# Side chains at a nanobody's interface with 7,8-dihydroneopterin aldolase

The target is 7,8-dihydroneopterin aldolase from Bacteroidota.

Target sequence: MAIIALEGIRLYGYHGFYPEEETLGREFIVDVQVVADIEDAAEEDELSSSVNYETLYHICHAEFREPARLLETVAQRILDRIDRQFDNVQGAKVKVRKMNPPLAGPVDEASVEVSSGSLGFSVGDLVRILTGG

Starting nanobody, numbered sequentially along the chain: QVQLVESGGGLVQAGGSLRLSCTASGRTRFIIAMAWFRQAPGKERDRVSAIRTGEDSTWYHDSVKGRFTISRDNAKNTVYLQMNSLKPEDTAVYYCAASKYYSSSGGLQYDYWGQGTQVTVSS

Predicted structure:
Amino acid sequence: MAIIALEGIRLYGYHGFYPEEETLGREFIVDVQVVADIEDAAEEDELSSSVNYETLYHICHAEFREPARLLETVAQRILDRIDRQFDNVQGAKVKVRKMNPPLAGPVDEASVEVSSGSLGFSVGDLVRILTGG
Amino acid sequence: QVQLVESGGGLVQAGGSLRLSCTASGRTRFIIAMAWFRQAPGKERDRVSAIRTGEDSTWYHDSVKGRFTISRDNAKNTVYLQMNSLKPEDTAVYYCAASKYYSSSGGLQYDYWGQGTQVTVSS
Repeated sequence: MAIIALEGIRLYGYHGFYPEEETLGREFIVDVQVVADIEDAAEEDELSSSVNYETLYHICHAEFREPARLLETVAQRILDRIDRQFDNVQGAKVKVRKMNPPLAGPVDEASVEVSSGSLGFSVGDLVRILTGG
Repeated sequence: QVQLVESGGGLVQAGGSLRLSCTASGRTRFIIAMAWFRQAPGKERDRVSAIRTGEDSTWYHDSVKGRFTISRDNAKNTVYLQMNSLKPEDTAVYYCAASKYYSSSGGLQYDYWGQGTQVTVSS
């Protein structure tokens, strides 16, 4: 198993809870990590048996086109497409960073991280997560 | 897409036992947790128990702790709820649910639900 990552993907988008954000775009930064079984691709030196950086970028870019009110929504779309497109991926994690968010004062970024599969949450965290925290 | 199917509900006398089963099918690889919820008439749906997929980490609501046991058979994509020492208050429709996503802001979300199975405990 290997961790394959693209970090710092700069995308322009129209995501946000406020209606004016649908017309006033801004810069976002997306980080994506996947856990994949790449042993066959490495042994055969074949791209078709691996998760490559270009495909991960394409997924992030494509799923970023449709505006969403919540950052979790676009992150979940990326994760769902990774699940659909790769049968050798066991888990994934996506962080969406919204630059210069529309708050009362200056803030550099707001972010959400969504994870699934083998990257969902750490061993033993289930009790803490389910009891409120 | 994930589909969840429950079975094992029925009518039982107080003090008795039932075992519920939930089988997941479809794209199940990204599931991170499965849970049992219950809803009695006129009440809100409550989480009864949950299990982390791929390990034995479990959680129980205080009202069932010590009486109910959640377990998983990874080979069958099936989660079980063993319900012992049943009380009339346990009467409800029991729902299986699955979560694919954990969010740093929203926590664990249950995106997939079964149709439910009735459990009736008579006094």

All structures and binding outcomes here are computed predictions, and none has been measured in an experiment.

## CDR3 beside the target's Asp83 and Glu72

What happens with glycine in place of Lys100, in the binder's CDR3? Predicted binding is far weaker. Lys100 forms a salt bridge with Asp83 on a target helix, and without it the binder cannot be placed reliably. Losing the charge is a likely cause, though glycine may also loosen the loop. The starting design remains the reference, the best design so far, on which each variant is built and against which it is judged.

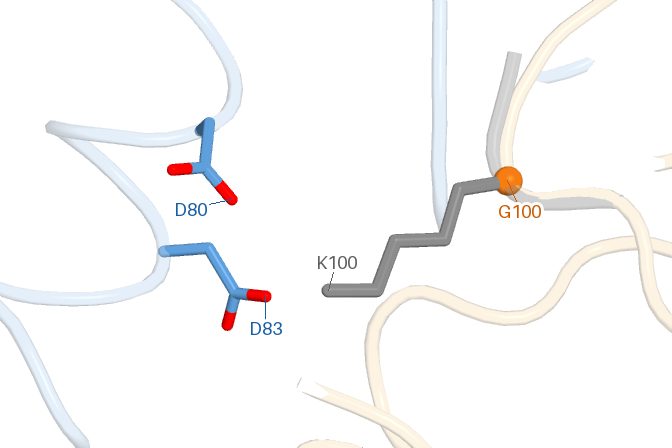
Glycine (orange) in place of binder Lys100 (gray), laid onto the earlier pose, with target Asp80 and Asp83 (blue). These views use one predicted model apiece and draw its polar contacts as dashes; the text counts only contacts that most of the models share.

How does serine in place of Gly106, farther along CDR3, fare? It is predicted to improve binding. Both residues only graze the target's Glu72, so the contacts do not explain the gain, although serine might restrain the loop. This variant becomes the reference, and Ser106 is carried forward.

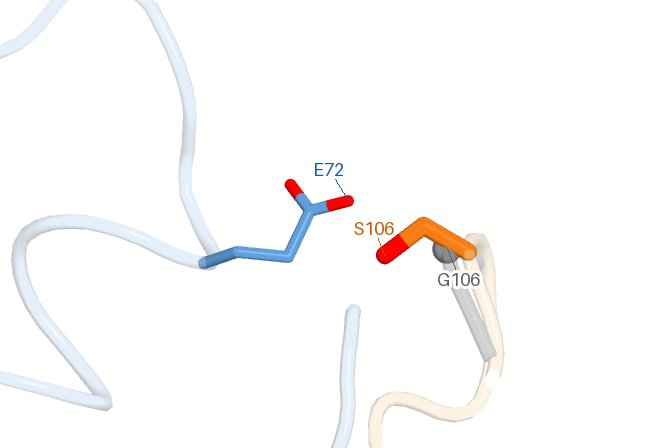
Serine in place of binder Gly106, with target Glu72.

## CDR1 around the target's Gly117

What if CDR1 takes histidine in place of Phe30 and valine in place of Ile32? The pair is expected to reduce affinity sharply. Phe30 nestles among the target's Ile82, Asp83, Val89 through Ala92, Ser116 and Gly117. The smaller, more polar histidine keeps only a backbone hydrogen bond to Gly117, and the binder's Lys100 shifts its salt bridge from target Asp83 to Asp80. Valine retains isoleucine's contacts, so suspicion falls on position 30, but this variant alone cannot settle the matter.

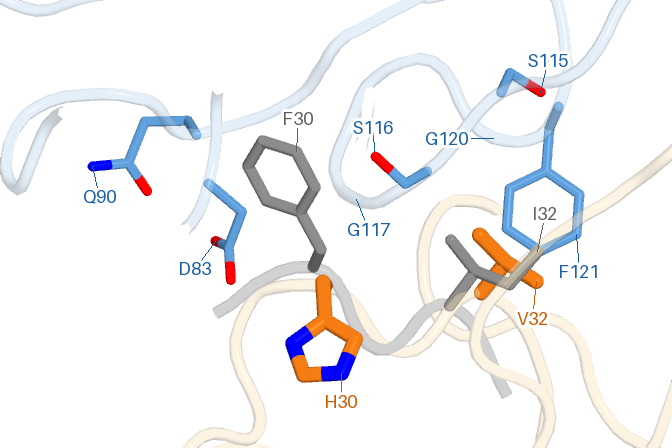
Histidine and valine in place of binder Phe30 and Ile32, with target Asp83, Gln90, Gly117 and Phe121.

And valine in place of Ile32 by itself? Predicted binding is essentially unchanged, so the reference keeps isoleucine. Either branched side chain rests against the target's Ser116, Gly117, Gly120 and Phe121. The extra carbon appears dispensable, which points to histidine as the damaging member of the previous pair.

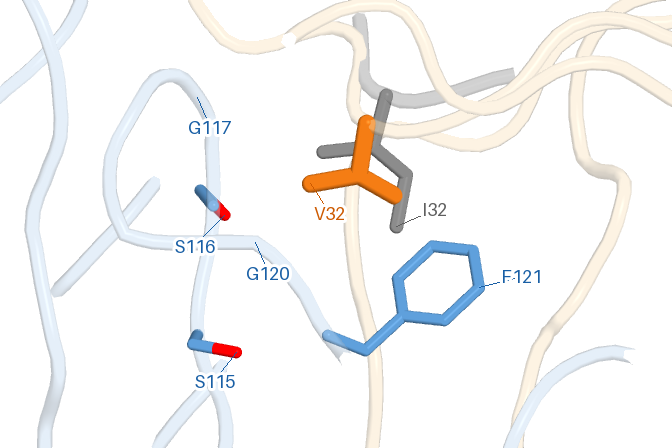
Valine in place of binder Ile32, with target Ser116, Gly117, Gly120 and Phe121.

## CDR3 and CDR1 along the target's strands and helix

What follows from arginine in place of Tyr102 and alanine in place of Ser103, both in CDR3? The variant underperforms badly in silico. In the reference, Tyr102 pairs its backbone with that of target Ser115 and leans on Ile129, while Ser103 makes only glancing contact. The variant has no dependable bound arrangement. A charged arginine may suit this nonpolar contact poorly, but the two substitutions cannot be separated.

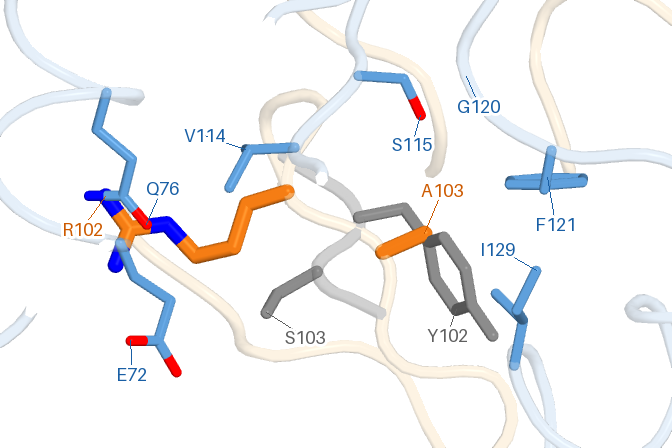
Arginine and alanine in place of binder Tyr102 and Ser103, laid onto the earlier pose, with target Glu72, Ser115 and Ile129.

What about leucine in place of the neighboring Tyr101? Predicted binding is weaker. Leucine touches the same target residues as tyrosine: Gln76, Leu79 and Val114. Elsewhere, the binder's Ser103 gains a hydrogen bond to target Glu72, while the binder's Arg29 loses its salt bridge to target Asp83. The broad ring may seat the binder between helix and strand better than leucine does.

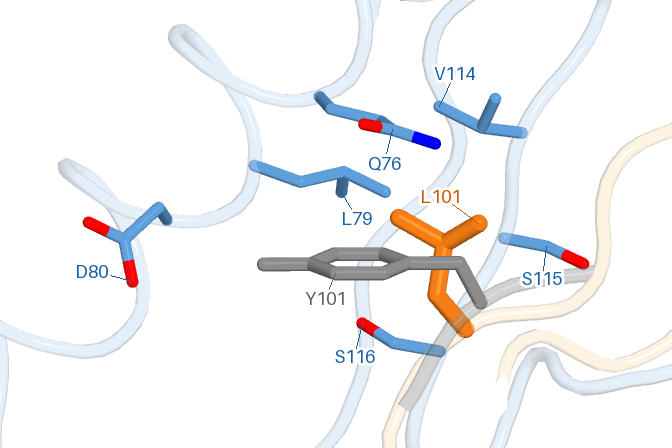
Leucine in place of binder Tyr101, with target Gln76, Leu79 and Val114.

How does the binder respond to methionine in place of Arg29 in CDR1, together with glutamate in place of Lys100? The combination is predicted to impair binding. Both original residues form salt bridges with target Asp83. With one charge removed and the other reversed, the binder sits differently: Met29 meets target Ala62, and Glu100 makes a backbone hydrogen bond to target Gln85. The two positive charges plausibly help select the original pose, though their separate shares are unclear.

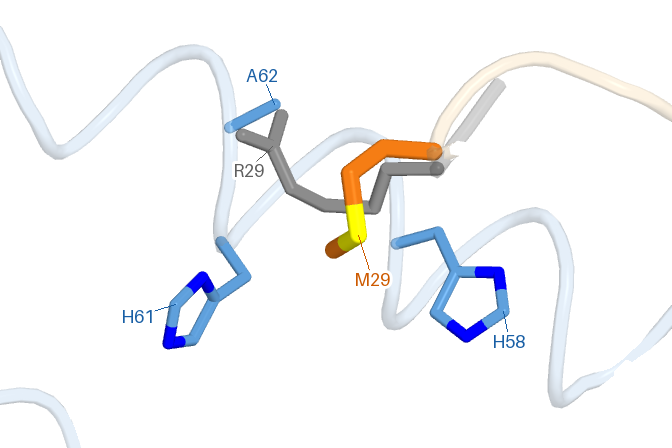
Methionine in place of binder Arg29, with the old binder laid onto the new pose, and target His58, His61 and Ala62.

Suppose CDR3 has histidine in place of both Tyr102 and Ser104: what then? Predicted binding is much weaker. The original residues make backbone hydrogen bonds with Ser115 and Glu113 along a target strand, whereas the variant's position is too uncertain to assign contacts. Side chains can affect whether backbones line up, so either histidine might disturb this pairing.

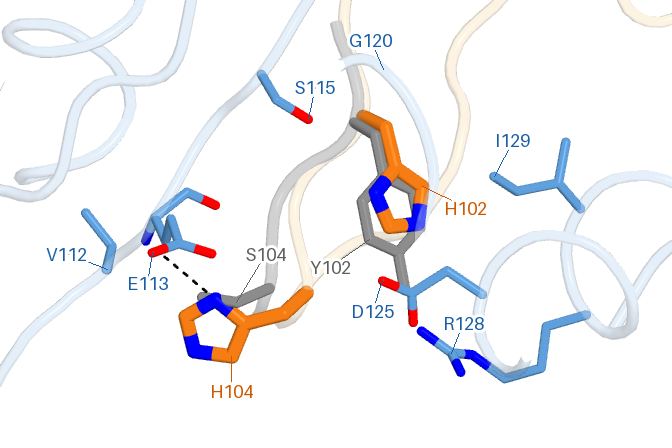
Histidines in place of binder Tyr102 and Ser104, with target Glu113, Ser115 and Ile129.

What does tyrosine in place of the binder's Phe30 do? It is expected to reduce affinity greatly. Tyrosine adds hydrogen bonds to target Asp83 and the backbone of Val89, but gives up packing against Ile82, Gly91, Ala92 and Ser116. Its hydroxyl probably keeps the ring from settling as deeply, and the new polar contacts do not appear to repay that loss.

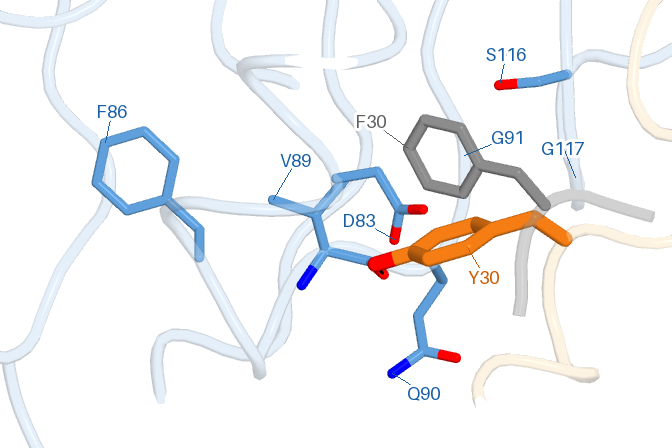
Tyrosine in place of binder Phe30, with target Asp83, Val89, Gly91 and Ser116.

Where does glutamine in place of Arg29 leave the binder? It underperforms the reference in silico. Arginine pairs with target Asp83, donates hydrogen bonds to the backbone of Phe86 and Val89, and lies against Asp87 and Gln90. The shorter, neutral glutamine merely brushes this region. Although the binder's Arg27 picks up a salt bridge to target Asp87, reach and positive charge seem to matter at position 29 itself.

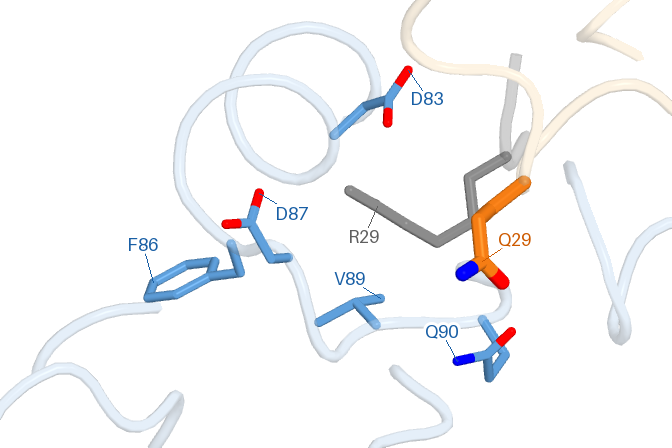
Glutamine in place of binder Arg29, with target Asp83, Phe86, Asp87 and Val89.

Back in CDR3, what comes of glycine in place of Ser105 and threonine in place of Ser106? Predicted binding stays about level, and neither is kept. Position 105 loses its hydrogen bond to target Glu72, while position 106 still hardly reaches that residue. The binder's Ser103 gains a hydrogen bond to the same glutamate, which may compensate.

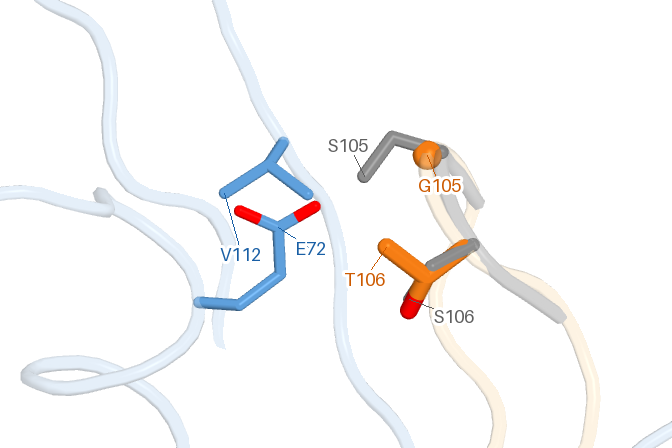
Glycine and threonine in place of binder Ser105 and Ser106, with target Glu72 and Val112.

What is the effect of arginine in place of Phe30 in CDR1? It is predicted to impair binding severely. No trustworthy complex emerges, so there are no new contacts to compare. A site that closely surrounds a phenyl ring is probably a costly place for a charged group that prefers water.

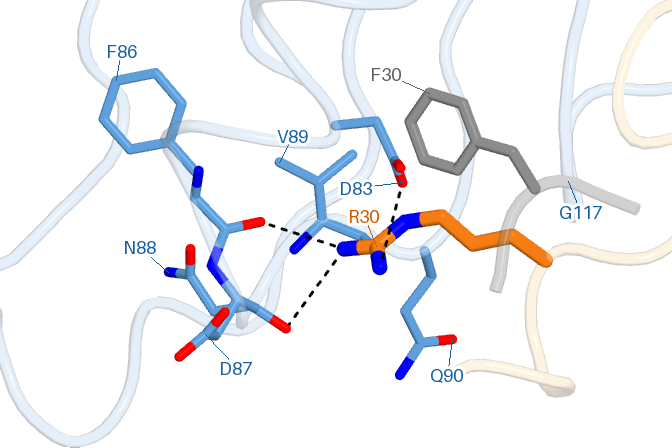
Arginine in place of binder Phe30, with target Asp83, Val89, Gln90 and Gly117.

How about glutamate in place of Lys100 with histidine in place of Tyr102, both in CDR3? Expected affinity falls steeply. The reference uses these positions for the salt bridge to target Asp83 and the backbone bond to Ser115, and the variant finds no convincing pose. Glutamate could be repelled by target Asp80 and Asp83, but histidine may contribute too.

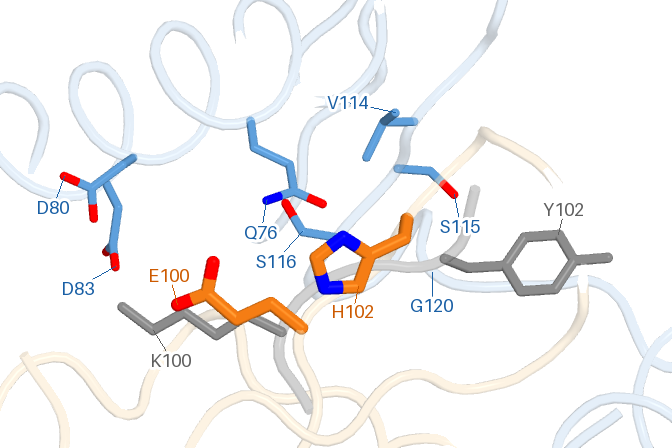
Glutamate and histidine in place of binder Lys100 and Tyr102, laid onto the earlier pose, with target Asp80, Asp83 and Ser115.

What if the binder carries isoleucine in place of Phe30 and tyrosine in place of Ser103? It underperforms by a wide margin in silico. Isoleucine only skims target Asp83 and Gly117, while Tyr103 gains packing against target Glu72 and Val114 and a hydrogen bond to Gln76. Neither substitution is isolated, but the lost contacts suggest that position 30 needs phenylalanine's shape as well as its nonpolar character.

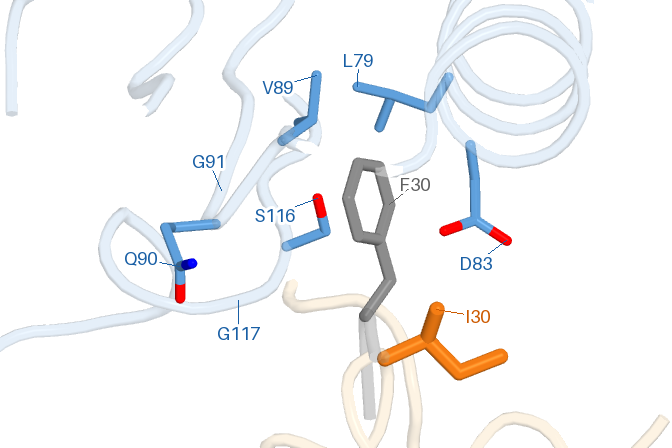
Isoleucine in place of binder Phe30, with target Asp83, Val89, Gly91 and Gly117.

## Around the target's Phe121, Arg84 and Val112

How does tryptophan in place of the binder's Tyr102 compare? Predicted binding is much the same, and tyrosine stays. Tryptophan preserves the backbone bond to target Ser115 and rests on Phe121 instead of Ile129. A large aromatic ring may be enough here, bearing in mind that arginine and histidine appear at this position only alongside other substitutions.

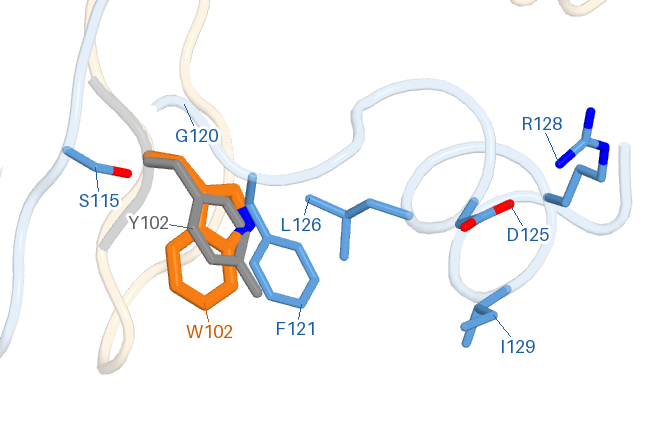
Tryptophan in place of binder Tyr102, with target Ser115, Phe121 and Ile129.

And histidine in place of Arg27, in CDR1? Expected affinity holds roughly steady, so the reference stands. Arginine lies against target Asp83 and Arg84. Histidine keeps the Arg84 contact, and the binder's Tyr101 gains a hydrogen bond to target Asp80. Position 27 seems to depend little on positive charge.

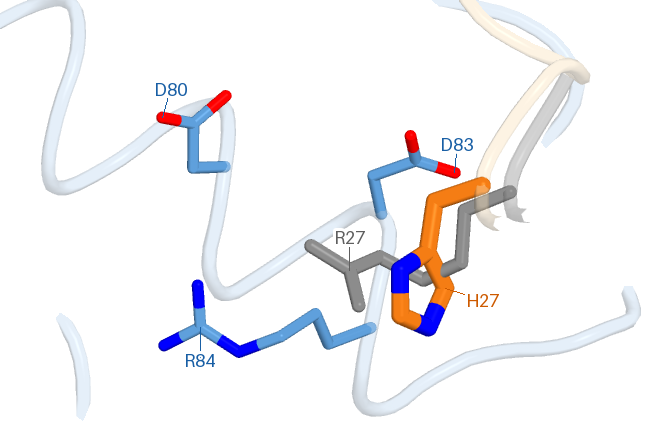
Histidine in place of binder Arg27, with target Asp80, Asp83 and Arg84.

What results when the binder has lysine in place of Arg29 and valine in place of Ser105? Predicted binding is stronger, and this variant becomes the reference. Lysine keeps the salt bridge to target Asp83 and the hydrogen bonds to the backbone of Phe86 and Val89, adding one to the backbone of Asp83. Valine exchanges a hydrogen bond to target Glu72 for nonpolar contact with Val112, while the binder's Ser103 takes up bonding to that glutamate. Either substitution, or both, could account for the gain.

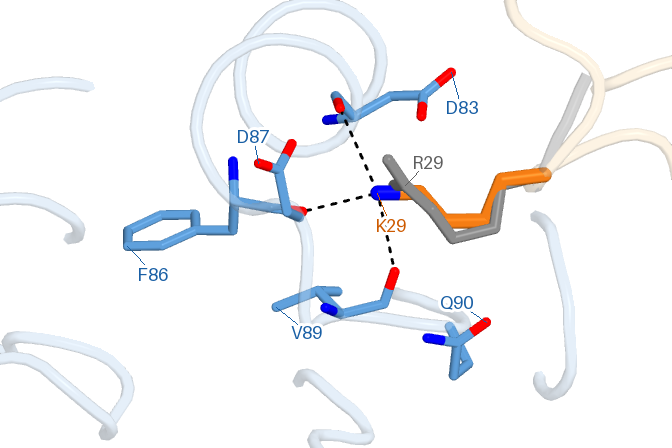
Lysine in place of binder Arg29, with target Asp83, Phe86, Val89 and Gln90.

## The interface as a whole

The best design overall carries lysine in place of Arg29, valine in place of Ser105 and serine in place of Gly106. It far outperforms the starting nanobody in silico, although its interface is predicted with only moderate confidence.

Final sequence: QVQLVESGGGLVQAGGSLRLSCTASGRTKFIIAMAWFRQAPGKERDRVSAIRTGEDSTWYHDSVKGRFTISRDNAKNTVYLQMNSLKPEDTAVYYCAASKYYSSVSGLQYDYWGQGTQVTVSS

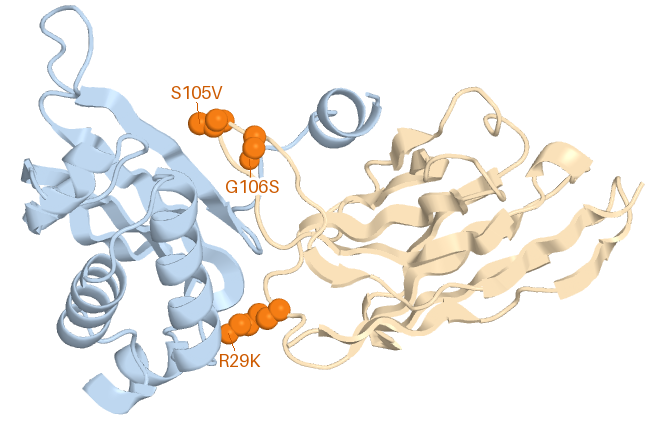
The whole final complex, with the target pale blue, the binder pale orange and side chains that differ from the start as orange spheres.

What, then, does this target want from a binder? The predictions favor phenylalanine at binder position 30, fitted between the target's helix and strands, and long, positive side chains at positions 29 and 100 to meet target Asp83. In CDR3 they favor tyrosine over leucine at 101, a large aromatic at 102, and backbone pairing from 102 and 104 to target Ser115 and Glu113.

Near target Glu72 and Val112, the preferred combination is binder Ser103, Val105 and Ser106, with only the benefit of Ser106 shown on its own. Binder positions 27 and 32 tolerate the alternatives tried. The binder's Arg52, Trp59 and Leu108 also touch the target but remain untested.

The predictions argue against replacing the binder's Phe30, even with tyrosine, and against removing or reversing the charge at 29 or 100. They also disfavor the combinations that put arginine or histidine at 102. On this surface, added hydrogen bonds appear to be poor compensation for losing a closely fitted ring.